Side-chain swaps in a minibinder against a bacterial CBS-domain protein

An aspartate on a helix of the target, flanked by a methionine and a leucine, places a negative charge at the edge of a nonpolar patch. The target is a putative bacterial signal transduction protein with CBS domains, and the binder is a helical minibinder of 78 residues. All structures and changes in binding described here come from prediction, not measurement.

Target sequence: MKVKDIMTTDVLMVGESATVADAIEFMKEKRVRSLIVDRHNDKDSYGIVTTSDIIFKTVGKKENLKSVKIGEIMTKPAISINSNSSIEDAVGMMADLKITHLPVIDKNQLVGIISNIDILYNL

Starting binder sequence: MSERGKRVLRPAVELVAEEMGVDPDALFYTAVDSLAGQRRVLAMAHHLVRRARRKRDRPAYRVARRRFRELRAAIAEQ

Modelled complex:
Amino acid sequence: MKVKDIMTTDVLMVGESATVADAIEFMKEKRVRSLIVDRHNDKDSYGIVTTSDIIFKTVGKKENLKSVKIGEIMTKPAISINSNSSIEDAVGMMADLKITHLPVIDKNQLVGIISNIDILYNL
Amino acid sequence: MSERGKRVLRPAVELVAEEMGVDPDALFYTAVDSLAGQRRVLAMAHHLVRRARRKRDRPAYRVARRRFRELRAAIAEQ
């Protein structure tokens, strides 16, 4: 089984200059637990932010959610995987790096996102 | 981090970045900017060791293990 067989192709993105408050509302509206943070150009890396990142890096530190920017709390460069990679490789990466979501990038193009929940639901 | 520290750290981080398919400069400055960044790069290096072991690739395992140890030593000198 390959990453492309179970990945989500409707990838939701946010700008690094967006506030955490706006990102929270977007995540609530779209019912997602992660967002890919847009890159500046084709030579730049994508970032990633999760609901856990927001909780631990802002709410847990009593930051003002309307002034903290996504770029201040995101993980960048986001670690990615190829769509033709095995699910076993994706699980290994998630476990080793303690991450739950991987952008799927083929030939420098963002083509999807895969999560531990996606993998769980296709066992 | 000092300029000497950066010179020691850069080659070790660049090797990890290349193997991870990550921009070497972005990863290098992640490690320069914070202790959390250093831990992240070290976790990537350790992942490469574990991946090689899972694939039973002895040459890749030896290379990855050496790179992990060199990176850890370079970080410890900071």

In the starting model, the binder's third helix lays His47, Arg50, Arg54 and Lys55 along the target helix bearing Asp89, Gly92, Met93, Asp96 and Leu97. Binder Met20, Val22, Ala26, Arg40 and Met44 meet a target loop containing Pro77 and Ile79. Each trial applies one or two swaps to the parent, the best design up to that point.

Versus the parent, K55I is predicted to bind much worse. Lys55, on the binder's third helix, forms a salt bridge with target Asp89, whereas the uncharged isoleucine makes no steady contact. Binder Arg54 trades its bridge to target Asp96 for one to Asp89, and binder His47 loses target Leu97. Although binder Leu27 gains contact with target Pro77, one basic residue apparently cannot cover both aspartates.

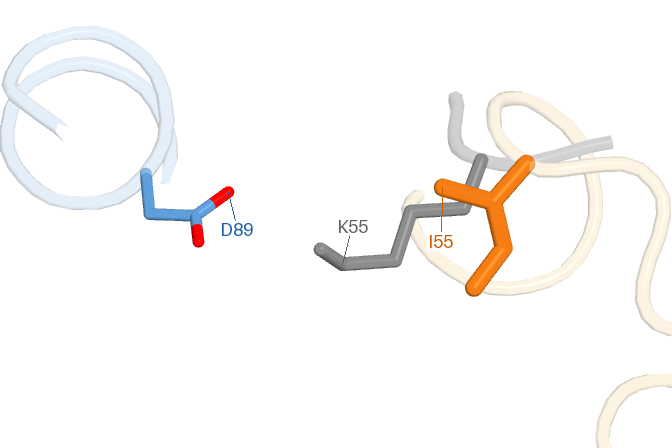
K55I near target Asp89, with the old side chain in gray, the new one in orange and target residues in blue. The close-ups each come from a single predicted structure, whose polar contacts are dashed; the discussion ignores those that don't recur across predictions.

The pair T30V and R40L makes the modelled interaction much weaker than the parent's. On the binder's second helix, threonine and valine at position 30 both only graze target Lys76 and Pro77. Arg40, on the third helix, donates a hydrogen bond to the backbone of target Pro77; leucine cannot do so and merely brushes target Ile79. That lost bond is the likelier cause, but the swaps are not separated.

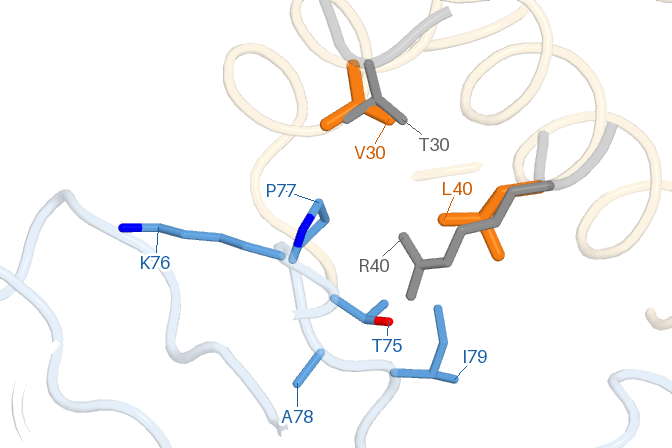
R40L and T30V beside target residues Thr75 to Ile79.

With A43S, predicted affinity is neither appreciably raised nor lowered. Alanine and serine at this third-helix position both lie just within reach of target Leu97, so the added hydroxyl seems to find nothing to gain or disturb. The parent is retained.

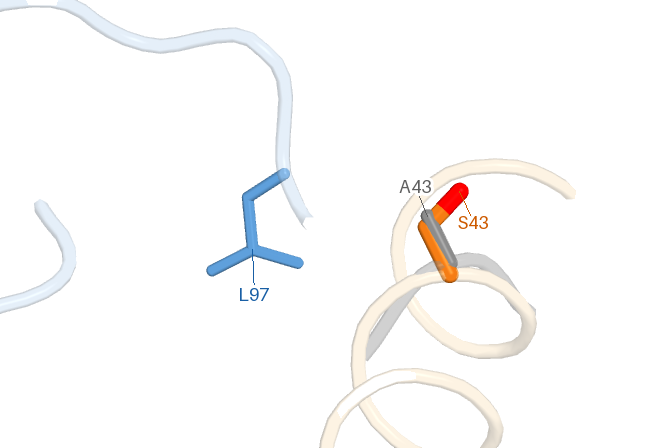
A43S beside target Leu97.

The R54Q variant is computed to bind far less strongly than the parent. Binder Arg54 rests against target Gly92 and forms a salt bridge with Asp96. Glutamine, shorter and neutral, holds neither contact, and binder His47 again loses target Leu97. Polarity alone appears insufficient here.

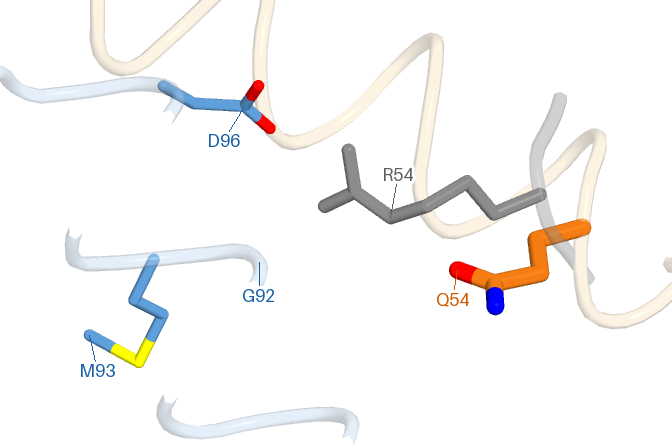
R54Q with target Gly92, Met93 and Asp96.

M44A greatly reduces predicted binding. Met44, on the binder's third helix, packs against target Ile79, while alanine scarcely reaches Ile79 or Leu97. Binder Met20 and Gly21 gain hydrogen bonds to target Ser80, but the His47 contact with Leu97 and the Arg54 bridge to Asp96 disappear. A methyl group is probably too small to cover this nonpolar patch.

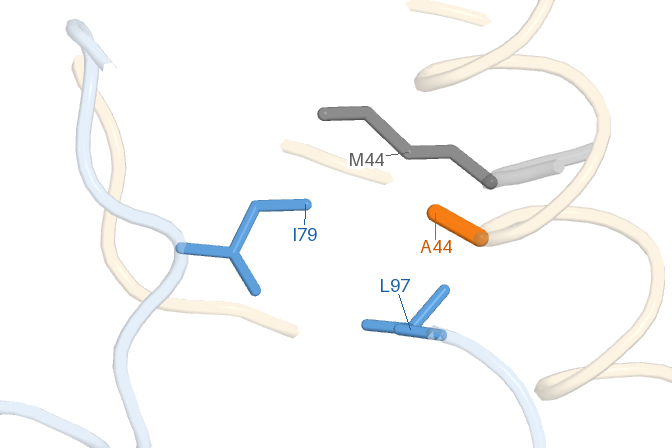
M44A with target Ile79 and Leu97.

Compared with the parent, V32L is expected to bind worse. Neither side chain at this second-helix position makes steady contact with the target, so the contacts do not explain the decline. An effect on the binder's own packing is possible.

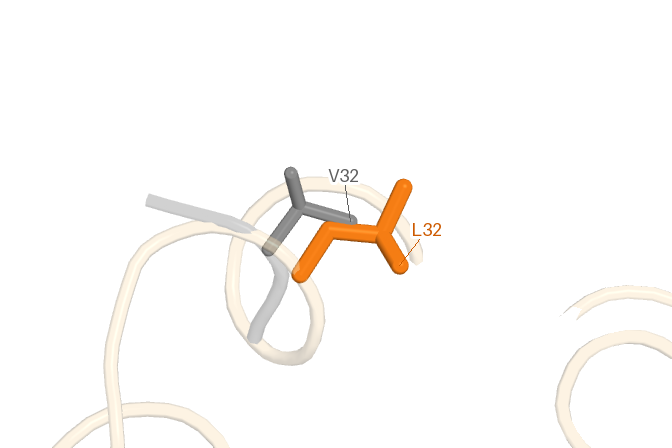
V32L, with no target residue close enough to be drawn.

R50E leaves the modelled interaction about as strong as the parent's. Binder Arg50 both packs against target Asp96 and forms a salt bridge with it; glutamate keeps only the packing. Tolerance of a charge reversal suggests that this bridge is dispensable, perhaps because binder His47 and Arg54 also engage Asp96. The swap is not carried forward.

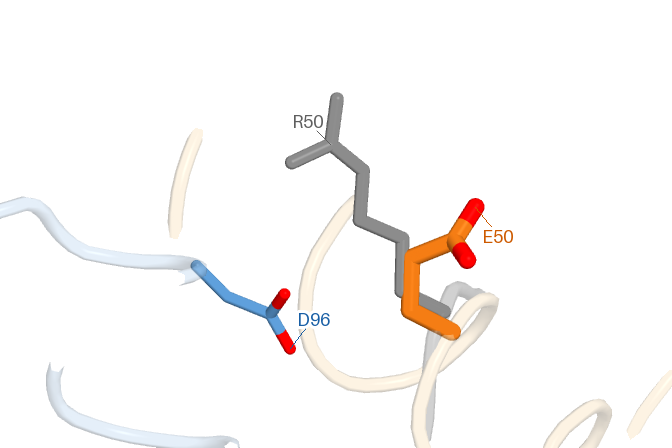
R50E beside target Asp96.

With T30E and R54K together, predicted affinity falls sharply. Binder Glu30 grazes target Lys76 and Pro77, much as threonine does. Lys54 keeps the positive charge but gives up target Gly92 and Asp96, coming only marginally near Glu88. The binder also loses the Lys55 bridge to Asp89 and the His47 contact with Leu97. Arginine's reach and broad guanidinium group may matter beyond its charge, although T30E could share the responsibility.

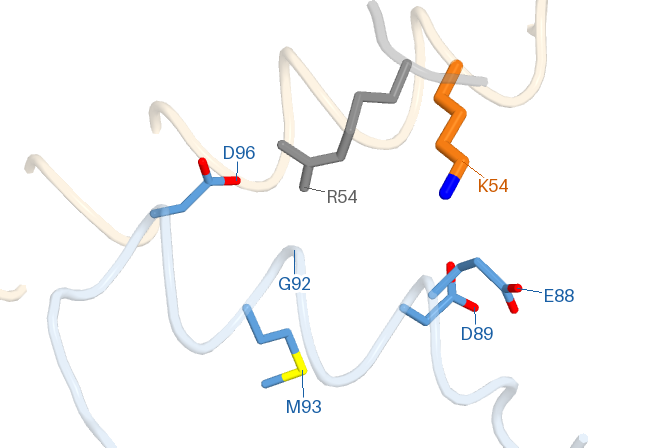
R54K with target Glu88, Asp89, Gly92, Met93 and Asp96.

The T30Y variant binds less strongly than the parent in the prediction. The binder's tyrosine packs against target Pro77, which threonine hardly touches. The added contact does not account for the result, though the bulky ring may fit poorly beside this loop.

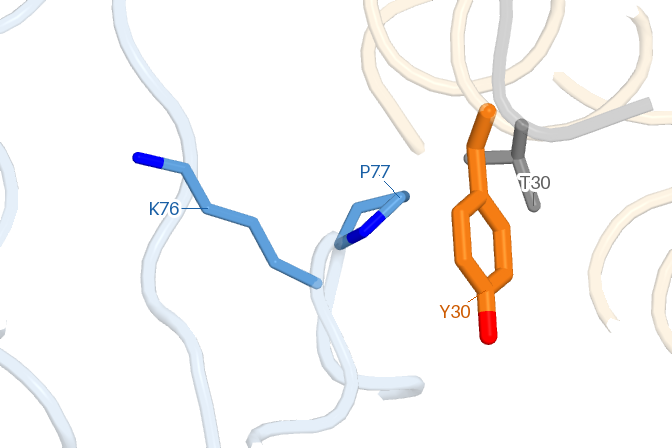
T30Y beside target Lys76 and Pro77.

Combining T30S and R54G substantially reduces computed binding. Binder Ser30 retains only a faint contact with target Lys76. Gly54 has no side chain to offer target Gly92 or Asp96, and glycine also tends to destabilize helices. Binder Met44 gains target Leu97, but His47 loses it, and Arg50 no longer packs against Asp96. The result is consistent with R54Q, though it does not isolate either swap.

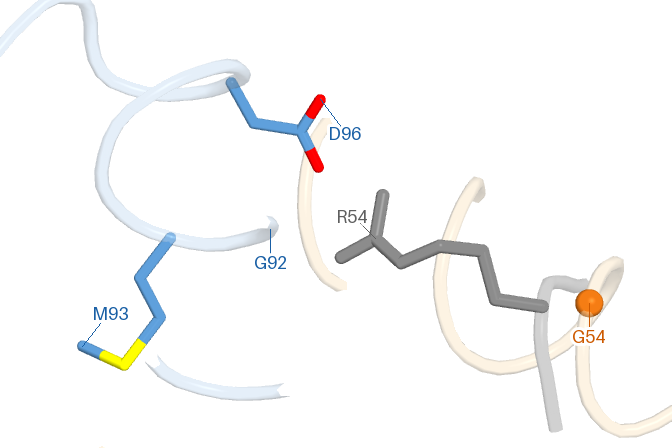
R54G with target Gly92, Met93 and Asp96.

Versus the parent, the pair E19P and Y29R is predicted to bind better. Position 19 lies late in the binder's first helix and position 29 in the second, and neither makes steady target contact before or after. The contacts therefore offer no explanation. Proline may constrain the end of the helix, and the pair makes the binder more positive opposite an acidic surface, but neither swap can be credited alone. Both are carried forward in the new parent.

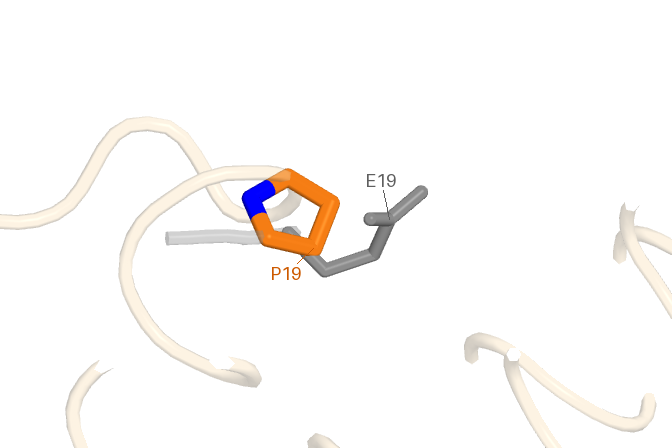
E19P, with no target residue near enough to be drawn.

R50F with K55E makes the modelled interaction far weaker than that of this parent. Binder Phe50 still packs against target Asp96 but forms no salt bridge, and Glu55 places a negative charge beside target Asp89. Binder Thr30 gains a hydrogen bond to the backbone of target Lys76, while His47 loses Leu97 and Arg54 loses Gly92. Given the tolerance of R50E and the cost of K55I, repulsion at position 55 is the more plausible cause.

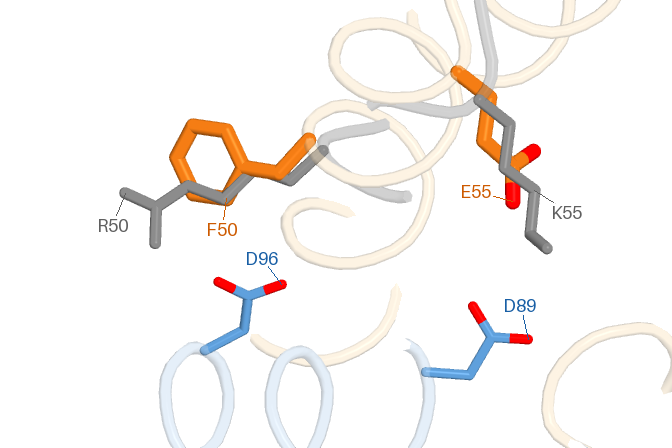
R50F and K55E with target Asp89 and Asp96.

With M20I and R40Q, expected affinity is greatly lowered. In the parent, Met20 on the binder's first helix only skims target Ile79 and Leu97; isoleucine instead skims Ser80 and Met93. Binder Gln40 preserves the arginine's packing against target Ile79 but not its hydrogen bond to the Pro77 backbone, and Arg54 loses target Gly92. As with R40L, loss of this bond accompanies a large decline, but again a second swap is present.

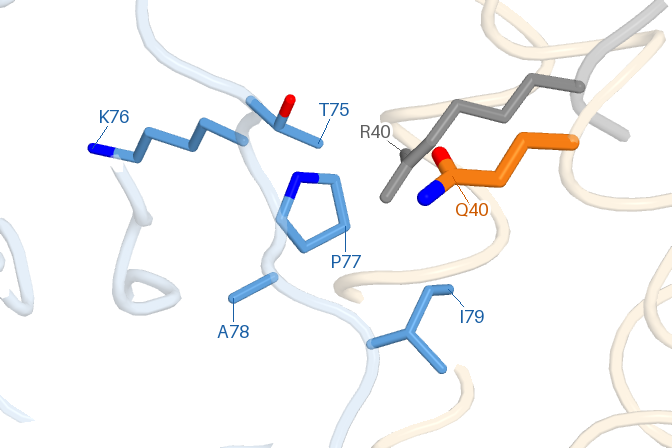
R40Q beside target residues Thr75 to Ile79.

The variant carrying H47W and R50H is computed to bind far less strongly than the parent. Binder His47 packs against target Met93, Asp96 and Leu97 and hydrogen-bonds to Asp96, which Arg50 also engages. The variant cannot be placed on the target with confidence, so its contacts are unknown. Tryptophan may be too large for the histidine's niche, although the effect of R50H is not separable.

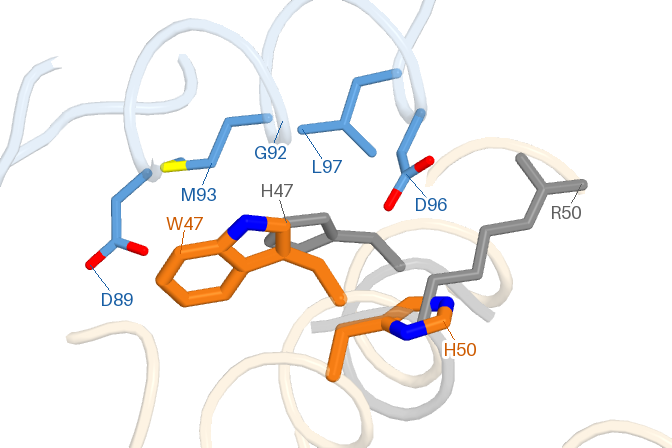
H47W and R50H with target Asp89, Gly92, Met93, Asp96 and Leu97.

M44L with H47K sharply reduces predicted binding. The swaps replace the binder's methionine against target Ile79 and its histidine against Met93, Asp96 and Leu97, and no reliable bound arrangement emerges. Lysine could in principle pair with Asp96, but it lacks the compact ring that combines packing with hydrogen bonding. Leucine's own effect remains unresolved.

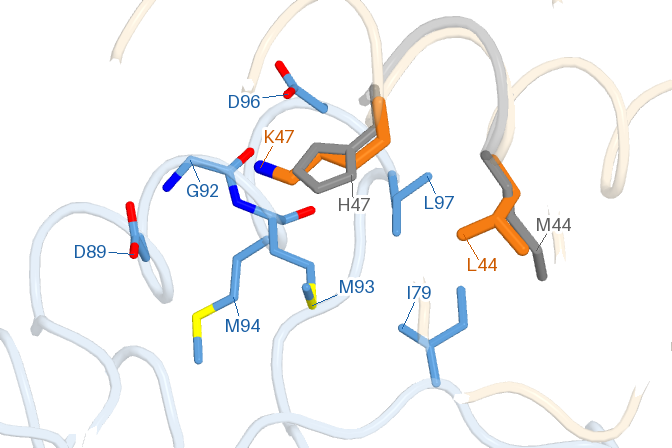
H47K and M44L laid onto the parent's pose, with target Ile79, Asp89, Gly92, Met93, Met94, Asp96 and Leu97.

Versus the parent, M44V is predicted to bind better. Valine keeps the packing against target Ile79, and the binder shifts on the target. The backbones of binder Glu18 and Pro19 gain hydrogen bonds to target Asn82, and that of Met20 gains one to Ser80. Binder Val22 and Ala26 leave target Pro77, and Arg54 leaves Gly92. A shorter side chain may let the first helix approach the target loop. Alanine also brings hydrogen bonds to Ser80 but loses the Ile79 packing, so valine's advantage may lie in allowing both. The swap is kept.

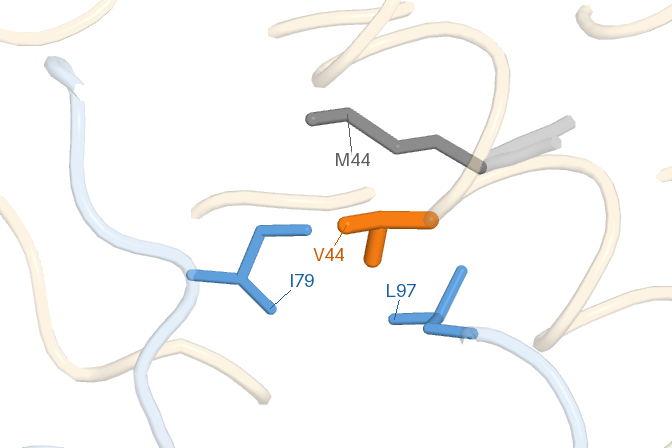
M44V with target Ile79 and Leu97.

The best design overall carries E19P, Y29R and M44V, and is predicted to bind far better than the starting binder.

Final binder sequence: MSERGKRVLRPAVELVAEPMGVDPDALFRTAVDSLAGQRRVLAVAHHLVRRARRKRDRPAYRVARRRFRELRAAIAEQ

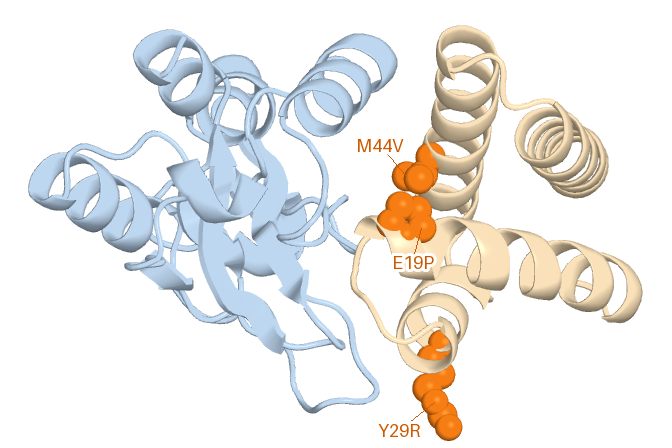
The final complex, with the target in pale blue, the binder in pale orange and side chains that differ from the start as orange spheres.

The final interface is modelled with confidence. Binder His47 packs against target Gly92, Met93 and Asp96 and hydrogen-bonds to Asp96. Binder Arg50 and Arg54 form salt bridges with Asp96, and Arg51 and Lys55 with Asp89. Binder Arg40 lies along target Thr75, Pro77 and Ile79, now bonding to the Lys76 backbone, while Thr30 hydrogen-bonds to target Ser45. The binder loop from Gly21 to Asp23 reaches target Ile105, Lys107 and Asn108. Binder Arg29 packs against target Lys43 despite their like charges.

Against this target, the predictions favor a binder helix that meets both aspartates, with arginine at position 54 for target Asp96 and a positive side chain at 55 for Asp89. They favor a compact nonpolar residue at 44, valine being the best tried, that covers target Ile79 while leaving room for backbone hydrogen bonds to Ser80 and Asn82. Histidine at 47 and arginine at 40 appear worth preserving for their combined packing and hydrogen bonding, though this rests on paired swaps, as does the benefit of Pro19 and Arg29. Position 43 tolerates serine and position 50 glutamate. The predictions disfavor neutral or acidic residues at 55, removal of the arginine at 54, alanine at 44, and added bulk in the form of tyrosine at 30 or leucine at 32.